# Substitutions in a minibinder against RuvC

The target was the bacterial crossover junction endodeoxyribonuclease RuvC.

Target sequence: MRTIGVDPGSRAAGYGVVEKQGSQLVHIDCGVIVPPKDAVLPARLLFIENALEEVVRRYRPEQAAVEDVFYSRNWRSALKLGQARGAVLAALAREGLEIVEYAPARVKLAVVGFGRAEKEQVQQMVRVLLGLPEIPEENAADALALAICRLHDSDDRLRELLK

Starting binder sequence: MSEIDREHDAFEAALYDFGDWFIENPRATLREMLRARRRFLRRIRRPFAGNPEKGARVVALAAEMADFAIRNALRAQQ

Co-folded model of the target and the binder:
């Protein structure tokens, strides 16, 4: 099972591609999509969509994970994040991927085992779980955490067992 | 709320409380973690006293998740 995680952070979108081979997690790739600073919003969103679609076509993941947006007291920041997130979701959907969205606490629980873990603890555990020589760039590391979360998600299995 | 939704919510509540236990016990030994695991699995099984076969399957899933959390907690202590 190969999964792409996408973190549509406020300044750049991170992506991470992880494959589960039996009980082992294999790092495939990760990176950061940085739109041109001088591009207007529609061009920035299109840049993100095009780059993400290229990553999906290159690695052919079977499913996607994206961070869920929580309400922020700063409505302008929440709006900008929502616009970037919308572009990410549209691109993933256009490529036919099943998309699951995760709250930050759910991701932390799945990666570190603690719902209130610090971001740095999550990023360090991503490095350890994937056998990486160093912690990737923050957005890429958060995206890898989403992919790991999806690969370890037991919610579908639980609901089937409860039927 | 359906019975399935209630059972799902109970499972998630138990899982989050188990995860929070590690935050409250950052220097826990493996023995202590295994005791916490036992309490967690007992809590998971309790709603299924009338359906032991279903309970065993749900507990098996919970045990898998608990073992993952313990492995990560041990790695975090290194």
């Amino acid at each position: 099972m190969r999964t792409i995680g996408v973190d549509p952070g406020s300044r750049a979108a991170g992506y991470g591609v992880v494959e589960k081979q039996g009980s082992q997690l294999v790092h495939i790739d990760c990176g950061v999509i940085v739109p041109p600073k001088d591009a207007v919003l529609p061009a920035r969103l299109l840049f993100i969509e095009n780059a993400l679609e290229e990553v999906v076509r290159r690695y052919r993941p079977e499913q996607a994970a994206v961070e869920d947006v929580f309400y922020s007291r700063n409505w302008r920041s929440a709006l900008k994040l929502g616009q970037a997130r919308g572009a990410v979701l549209a691109a993933l959907a256009r490529e036919g991927l099943e998309i699951v969205e995760y709250a930050p606490a759910r991701v932390k629980l799945a990666v570190v085992g603690f719902g209130r873990a610090e971001k740095e603890q999550v990023q360090q555990m991503v490095r350890v779980l994937l056998g990486l020589p160093e912690i990737p760039e923050e957005n890429a590391a958060d995206a890898l955490a989403l992919a790991i979360c999806r690969l370890h998600d037991s919610d579908d299995r639980l609901r089937e067992l409860l039927k | 709320m359906s019975e399935i939704d209630r059972e799902h919510d109970a499972f998630e509540a138990a899982l989050y409380d188990f995860g929070d236990w590690f935050i409250e016990n950052p220097r826990a030994t493996l023995r202590e973690m295994l005791r916490a695991r036992r309490r967690f699995l007992r809590r998971i099984r309790r709603p299924f006293a009338g359906n032991p076969e279903k309970g065993a399957r749900v507990v098996a899933l919970a045990a898998e998740m608990a073992d993952f959390a313990i492995r990560n907690a041990l790695r975090a202590q290194q």

All structures and outcomes here were computed predictions, not laboratory measurements.

## Trial 1: E7Q and R75F

Together, E7Q and R75F greatly improved predicted binding, and the variant became the incumbent, the design to beat. In binder helix 1, Q7 kept the glutamate's contact with target L162. In helix 3, R75 had rested against target M125, whereas F75 met target V128, and binder F68 and A69 gained contact with target G113. A phenyl ring plausibly suited this nonpolar patch better than a charge, although neither substitution was tested alone.

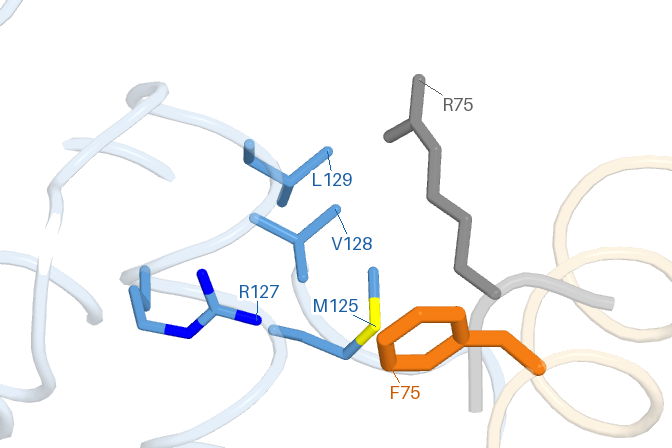
R75F, with the old side chain in gray, the new one in orange, and target M125, R127, V128 and L129 in blue. In every panel, a dashed line is a polar contact in that particular model; the text follows the consensus of the predictions, so the two can differ.

## Trial 2: D20L

D20L was computed to be highly unfavorable and was discarded. The binder's D20 had formed a salt bridge with R116 in a target loop, and with leucine there the binder could not be placed reliably. The charge pair probably helped to anchor helix 1.

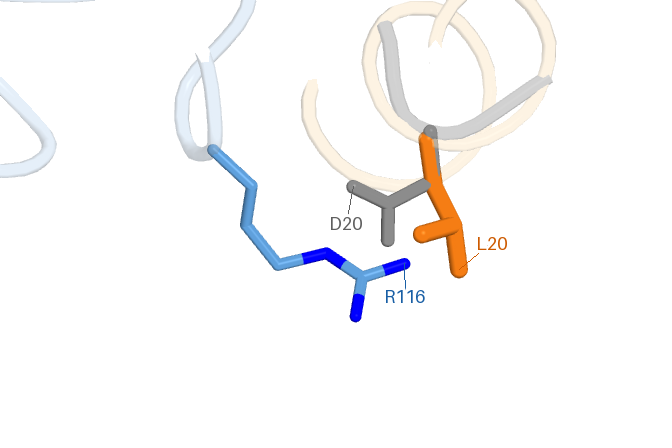
D20L near target R116, with the variant superimposed on the incumbent's pose.

## Trial 3: I23V and M65K

The variant with I23V and M65K outperformed the incumbent in silico and replaced it. The smaller V23 retained isoleucine's contacts with target F114 and R116. Whereas M65 had only grazed target S154, K65 hydrogen-bonded to it and to the backbone of target H152. A hydrogen-bond donor may have suited this polar site better, but the two contributions were not separated.

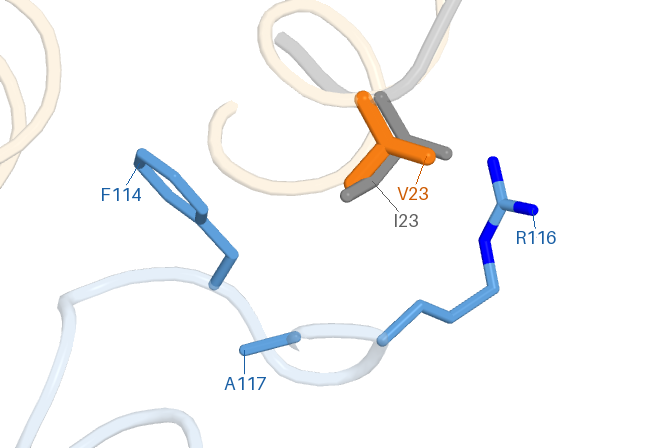
I23V beside target F114, R116 and A117.

## Trial 4: L15E and D20E

L15E with D20E sharply reduced predicted binding, so the incumbent stayed. E20 preserved the salt bridge to target R116 and added a hydrogen bond to the target backbone at G115. E15, however, put a carboxylate against target L109 in place of leucine, and binder Y16 lost its contacts with target A105, L109 and G115. Charge on a hydrophobic surface, the longer acid at position 20, or both could have been responsible.

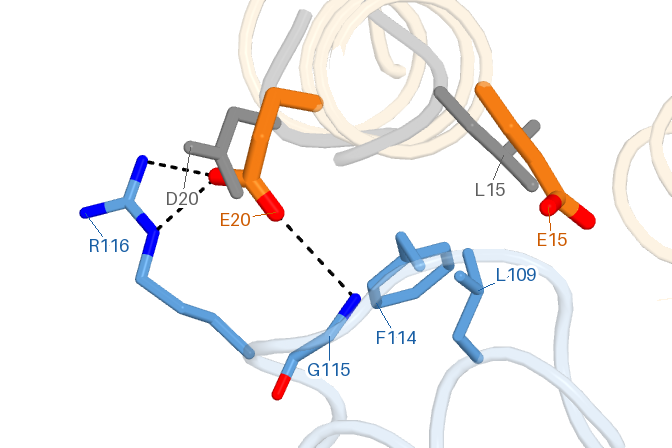
L15E and D20E with target L109, F114, G115 and R116.

## Trial 5: G19F and V23Y

The pair G19F and V23Y was strongly disfavored by the calculation and was dropped. G19 had just brushed target G113 and F114; F19 pressed against both and against target L109, which binder L15 no longer reached. Y23 kept valine's partners. Two added rings may have crowded the space between helix 1 and the target loop.

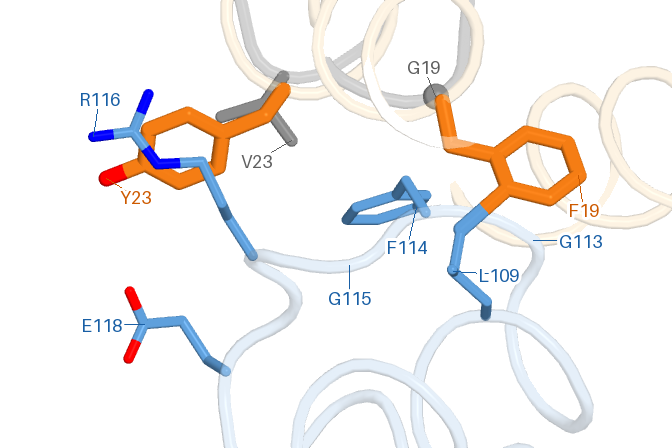
G19F and V23Y among target L109, G113, F114 and R116.

## Trial 6: L15Y and E64S

Combining L15Y with E64S was predicted to be very harmful, and neither was kept. Y15 still touched target L109, but S64 gave up the glutamate's salt bridge to target R157. Binder Y16, L61 and F68 also lost contacts. The cost could have come from tyrosine's bulk, the missing charge pair, or both.

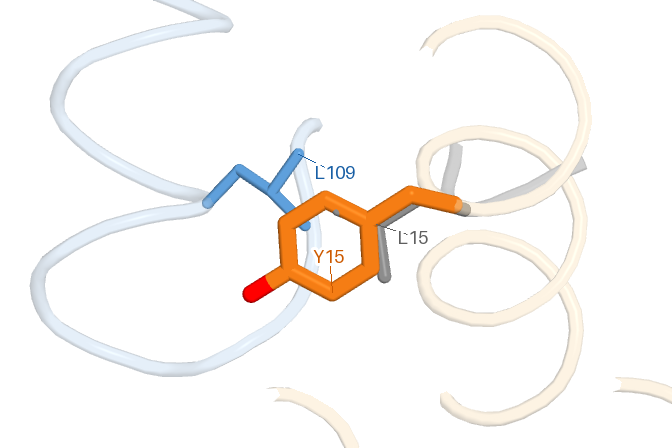
L15Y next to target L109.

## Trial 7: V23Q and F75E

With V23Q and F75E, the design underperformed in silico and was set aside. Q23 maintained contact with target F114 and R116 and added a hydrogen bond to the latter's backbone. E75 scarcely reached target V128, where the phenyl ring had rested. Losing that hydrophobic contact may have outweighed the new bond.

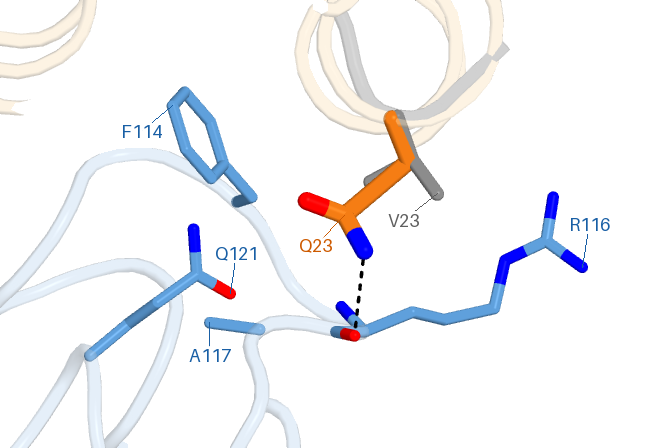
V23Q with target F114, R116, A117 and Q121.

## Trial 8: A76L

A76L improved predicted binding and was carried forward. Alanine had made no consistent contact with the target, whereas leucine reached Q121 and M125 on a target helix. The gain belonged to this single substitution and probably arose because the longer nonpolar side chain covered surface beyond alanine's reach.

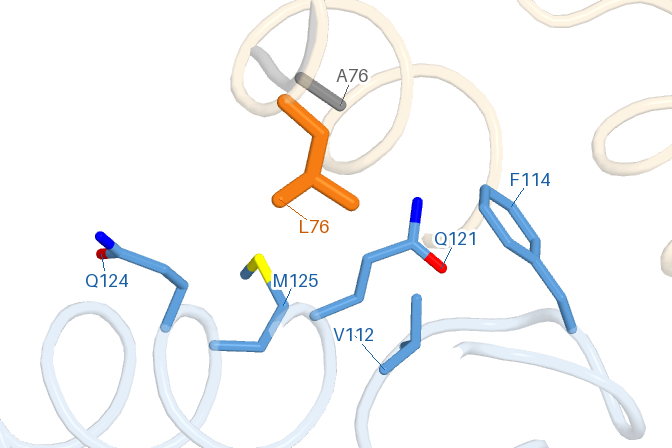
A76L facing target V112, F114, Q121, Q124 and M125.

## Trial 9: Y16F and L76F

Y16F and L76F left predicted binding essentially unchanged, and the incumbent remained. F16 kept tyrosine's contacts with target A105, L109 and G115 and added target R106, suggesting that the hydroxyl was dispensable. F76 extended leucine's contacts to target V112, F114 and Q124, while binder F68 and N72 lost some packing. These gains and losses may have balanced.

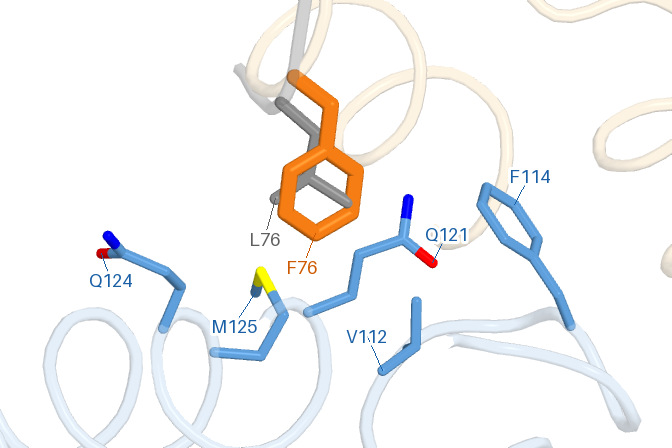
L76F amid target V112, F114, Q121, Q124 and M125.

## Trial 10: E12Y and A49G

E12Y and A49G together were predicted to be harmless but no help, and were not adopted. E12 had sat near the like charge of target D155; Y12 instead lay against target L109 and L158. Binder loop position 49 made no lasting target contact in either form. The contacts did not explain why removing an apparent repulsion brought no gain.

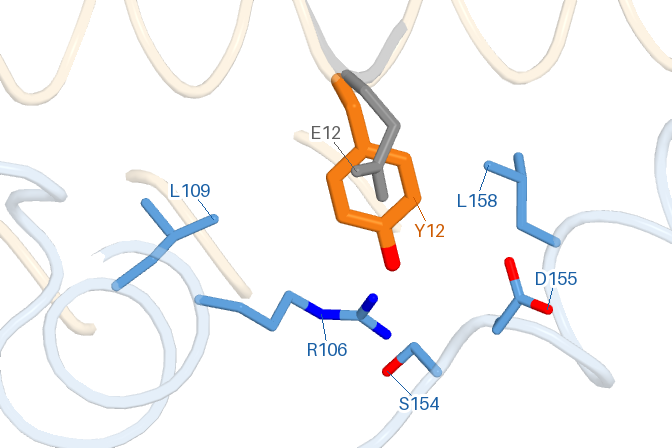
E12Y near target R106, L109, D155 and L158.

## Trial 11: K65R and L76F

K65R with L76F was computed to be about neutral, leaving the incumbent in place. Like lysine, R65 hydrogen-bonded to target S154, so either basic donor appeared to serve. F76 again spread over more of the target than leucine had, with no evident benefit.

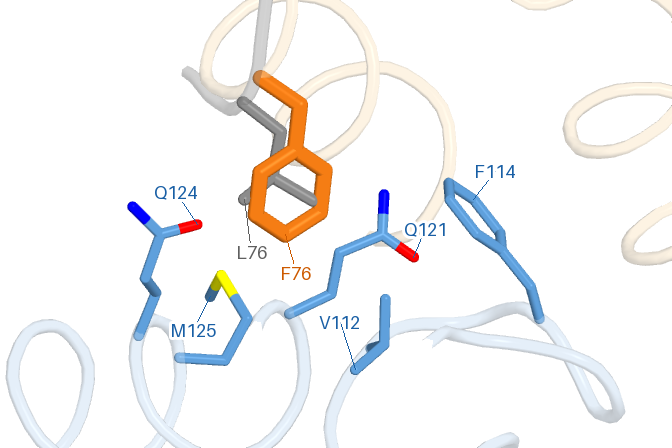
L76F alongside target V112, F114, Q121, Q124 and M125.

## Trial 12: Y16S and A69R

Y16S and A69R greatly reduced predicted binding and were rejected. S16 lost the ring's hold on target A105, L109 and G115, and binder L15 also parted from target L109. R69 kept alanine's contact with target G113, hydrogen-bonded to its backbone and reached target F114. Loss of aromatic packing was a plausible cause, though the bulky arginine may have contributed.

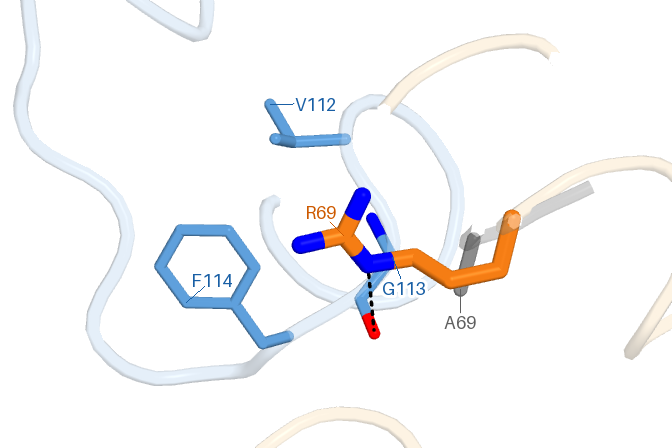
A69R beside target V112, G113 and F114.

## Trial 13: I4L and R57Q

The combination of I4L and R57Q was neither favored nor disfavored by the calculation, and the incumbent stood. L4 retained isoleucine's contacts with target L162 and K163 and added target R159. Q57 leaned on target L161 as arginine had, suggesting that this contact did not need a charge.

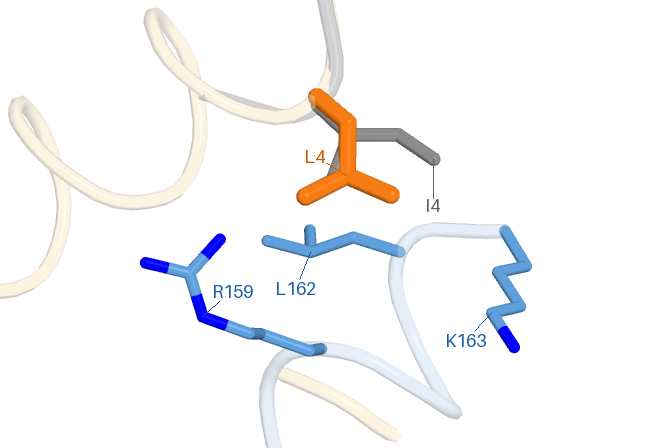
I4L with target R159, L162 and K163.

## Trial 14: A69I and N72M

A69I plus N72M was computed to be unfavorable and went no further. I69 added contact with target F114. M72 reached target L129 but lacked asparagine's hydrogen bond to the backbone of target V112. Extra nonpolar contact may not have repaid that lost bond, or the branched isoleucine may have fitted poorly against the target loop.

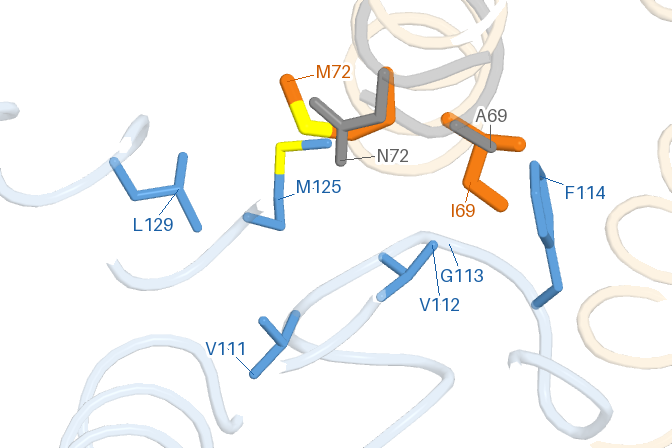
A69I and N72M among target V112, G113, F114, M125 and L129.

## Trial 15: I4L and D20L

The I4L and D20L variant underperformed in silico by a wide margin and was discarded. L4 touched target K163 but no longer L162. L20 lay against target R116 without a salt bridge, and binder Y16 lost contact with target A105 and L109. D20L was the likelier cause, since it had been very unfavorable alone and I4L had been tolerated in trial 13.

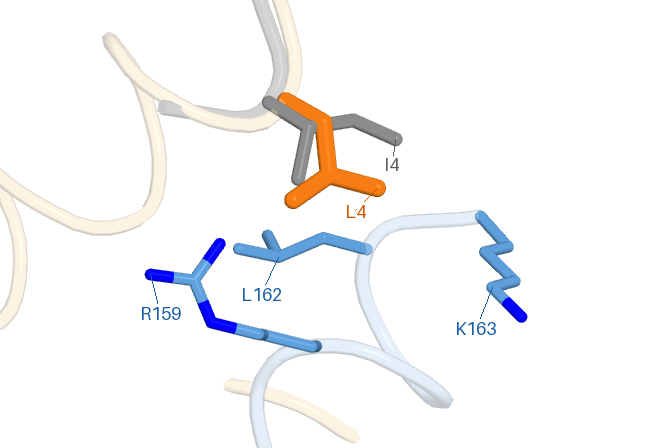
I4L near target R159, L162 and K163.

## Trial 16: E64D and A73F

After E64D and A73F, predicted binding was about the same, so neither was retained. The shorter D64 lost the salt bridge to target R157, while F73 met target F114 as alanine had. Either that bridge mattered little or the larger ring made up for it.

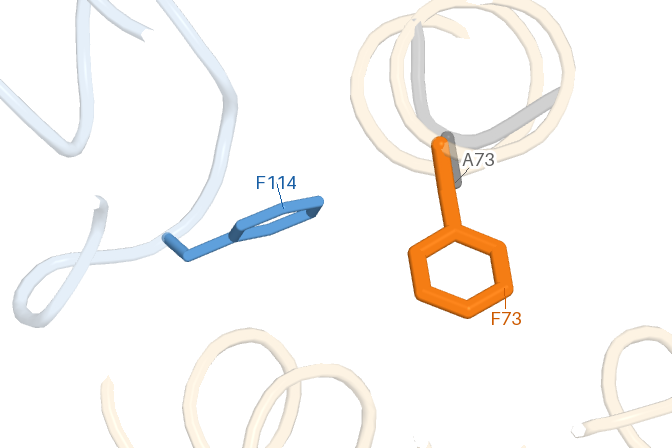
A73F next to target F114.

## Trial 17: F11R and L15R

F11R with L15R was predicted to be severely harmful, and the incumbent was kept. F11 and L15 had covered target L158 and L109, respectively, but neither arginine found a stable partner. The binder shifted: its Y16 now met target L162, and its I4 and D5 lost their contacts near the target's C terminus. Charged side chains probably could not replace the hydrophobic face of helix 1.

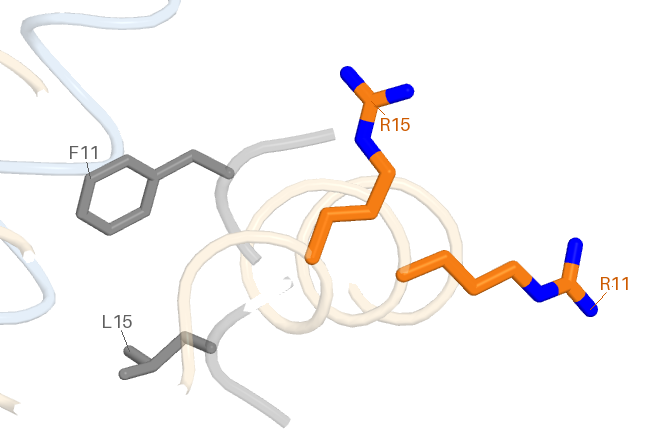
F11R and L15R, with the incumbent superimposed on the variant's pose and no target residues drawn.

## What the predictions favored

The best design was that of trial 8, carrying E7Q, I23V, M65K, R75F and A76L. Its interface was modelled with confidence, and its predicted binding was greatly improved over the start.

Final sequence: MSEIDRQHDAFEAALYDFGDWFVENPRATLREMLRARRRFLRRIRRPFAGNPEKGARVVALAAEKADFAIRNALFLQQ

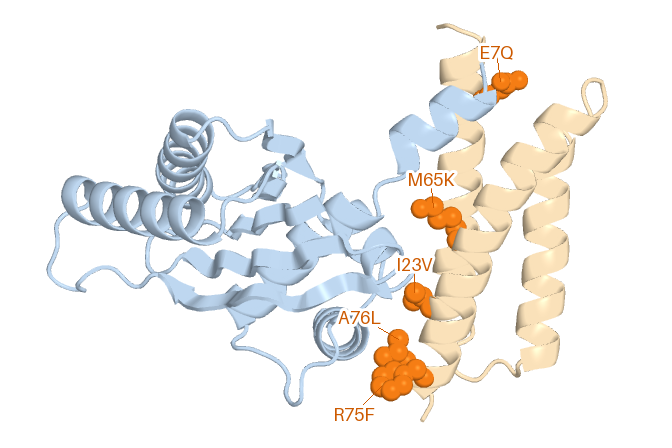
The final complex, with the target in pale blue, the binder in pale orange and side chains that differ from the start as orange spheres.

On binder helix 1, the predictions favored a hydrophobic face: F11 against target L158, and L15 and an aromatic ring at position 16 against target L109. They also favored aspartate at position 20, paired with target R116, and compact residues at positions 19 and 23 beside target F114.

On binder helix 3, they favored a basic hydrogen-bond donor at position 65 for target S154, and asparagine at position 72 for the target backbone at V112. Between these, binder F68 made broad contact but was never varied. Hydrophobic residues suited the end of the helix, with phenylalanine at position 75 against target V128 and leucine or phenylalanine at position 76 against target M125.

Only D20L and A76L were tested alone, so the other preferences were inferred from pairs. Within that limit, the predictions argued against removing the acid at binder position 20, placing charge at 11, 15 or 75, stripping the ring from 16, or adding bulk at 15, 19, 23 or 69.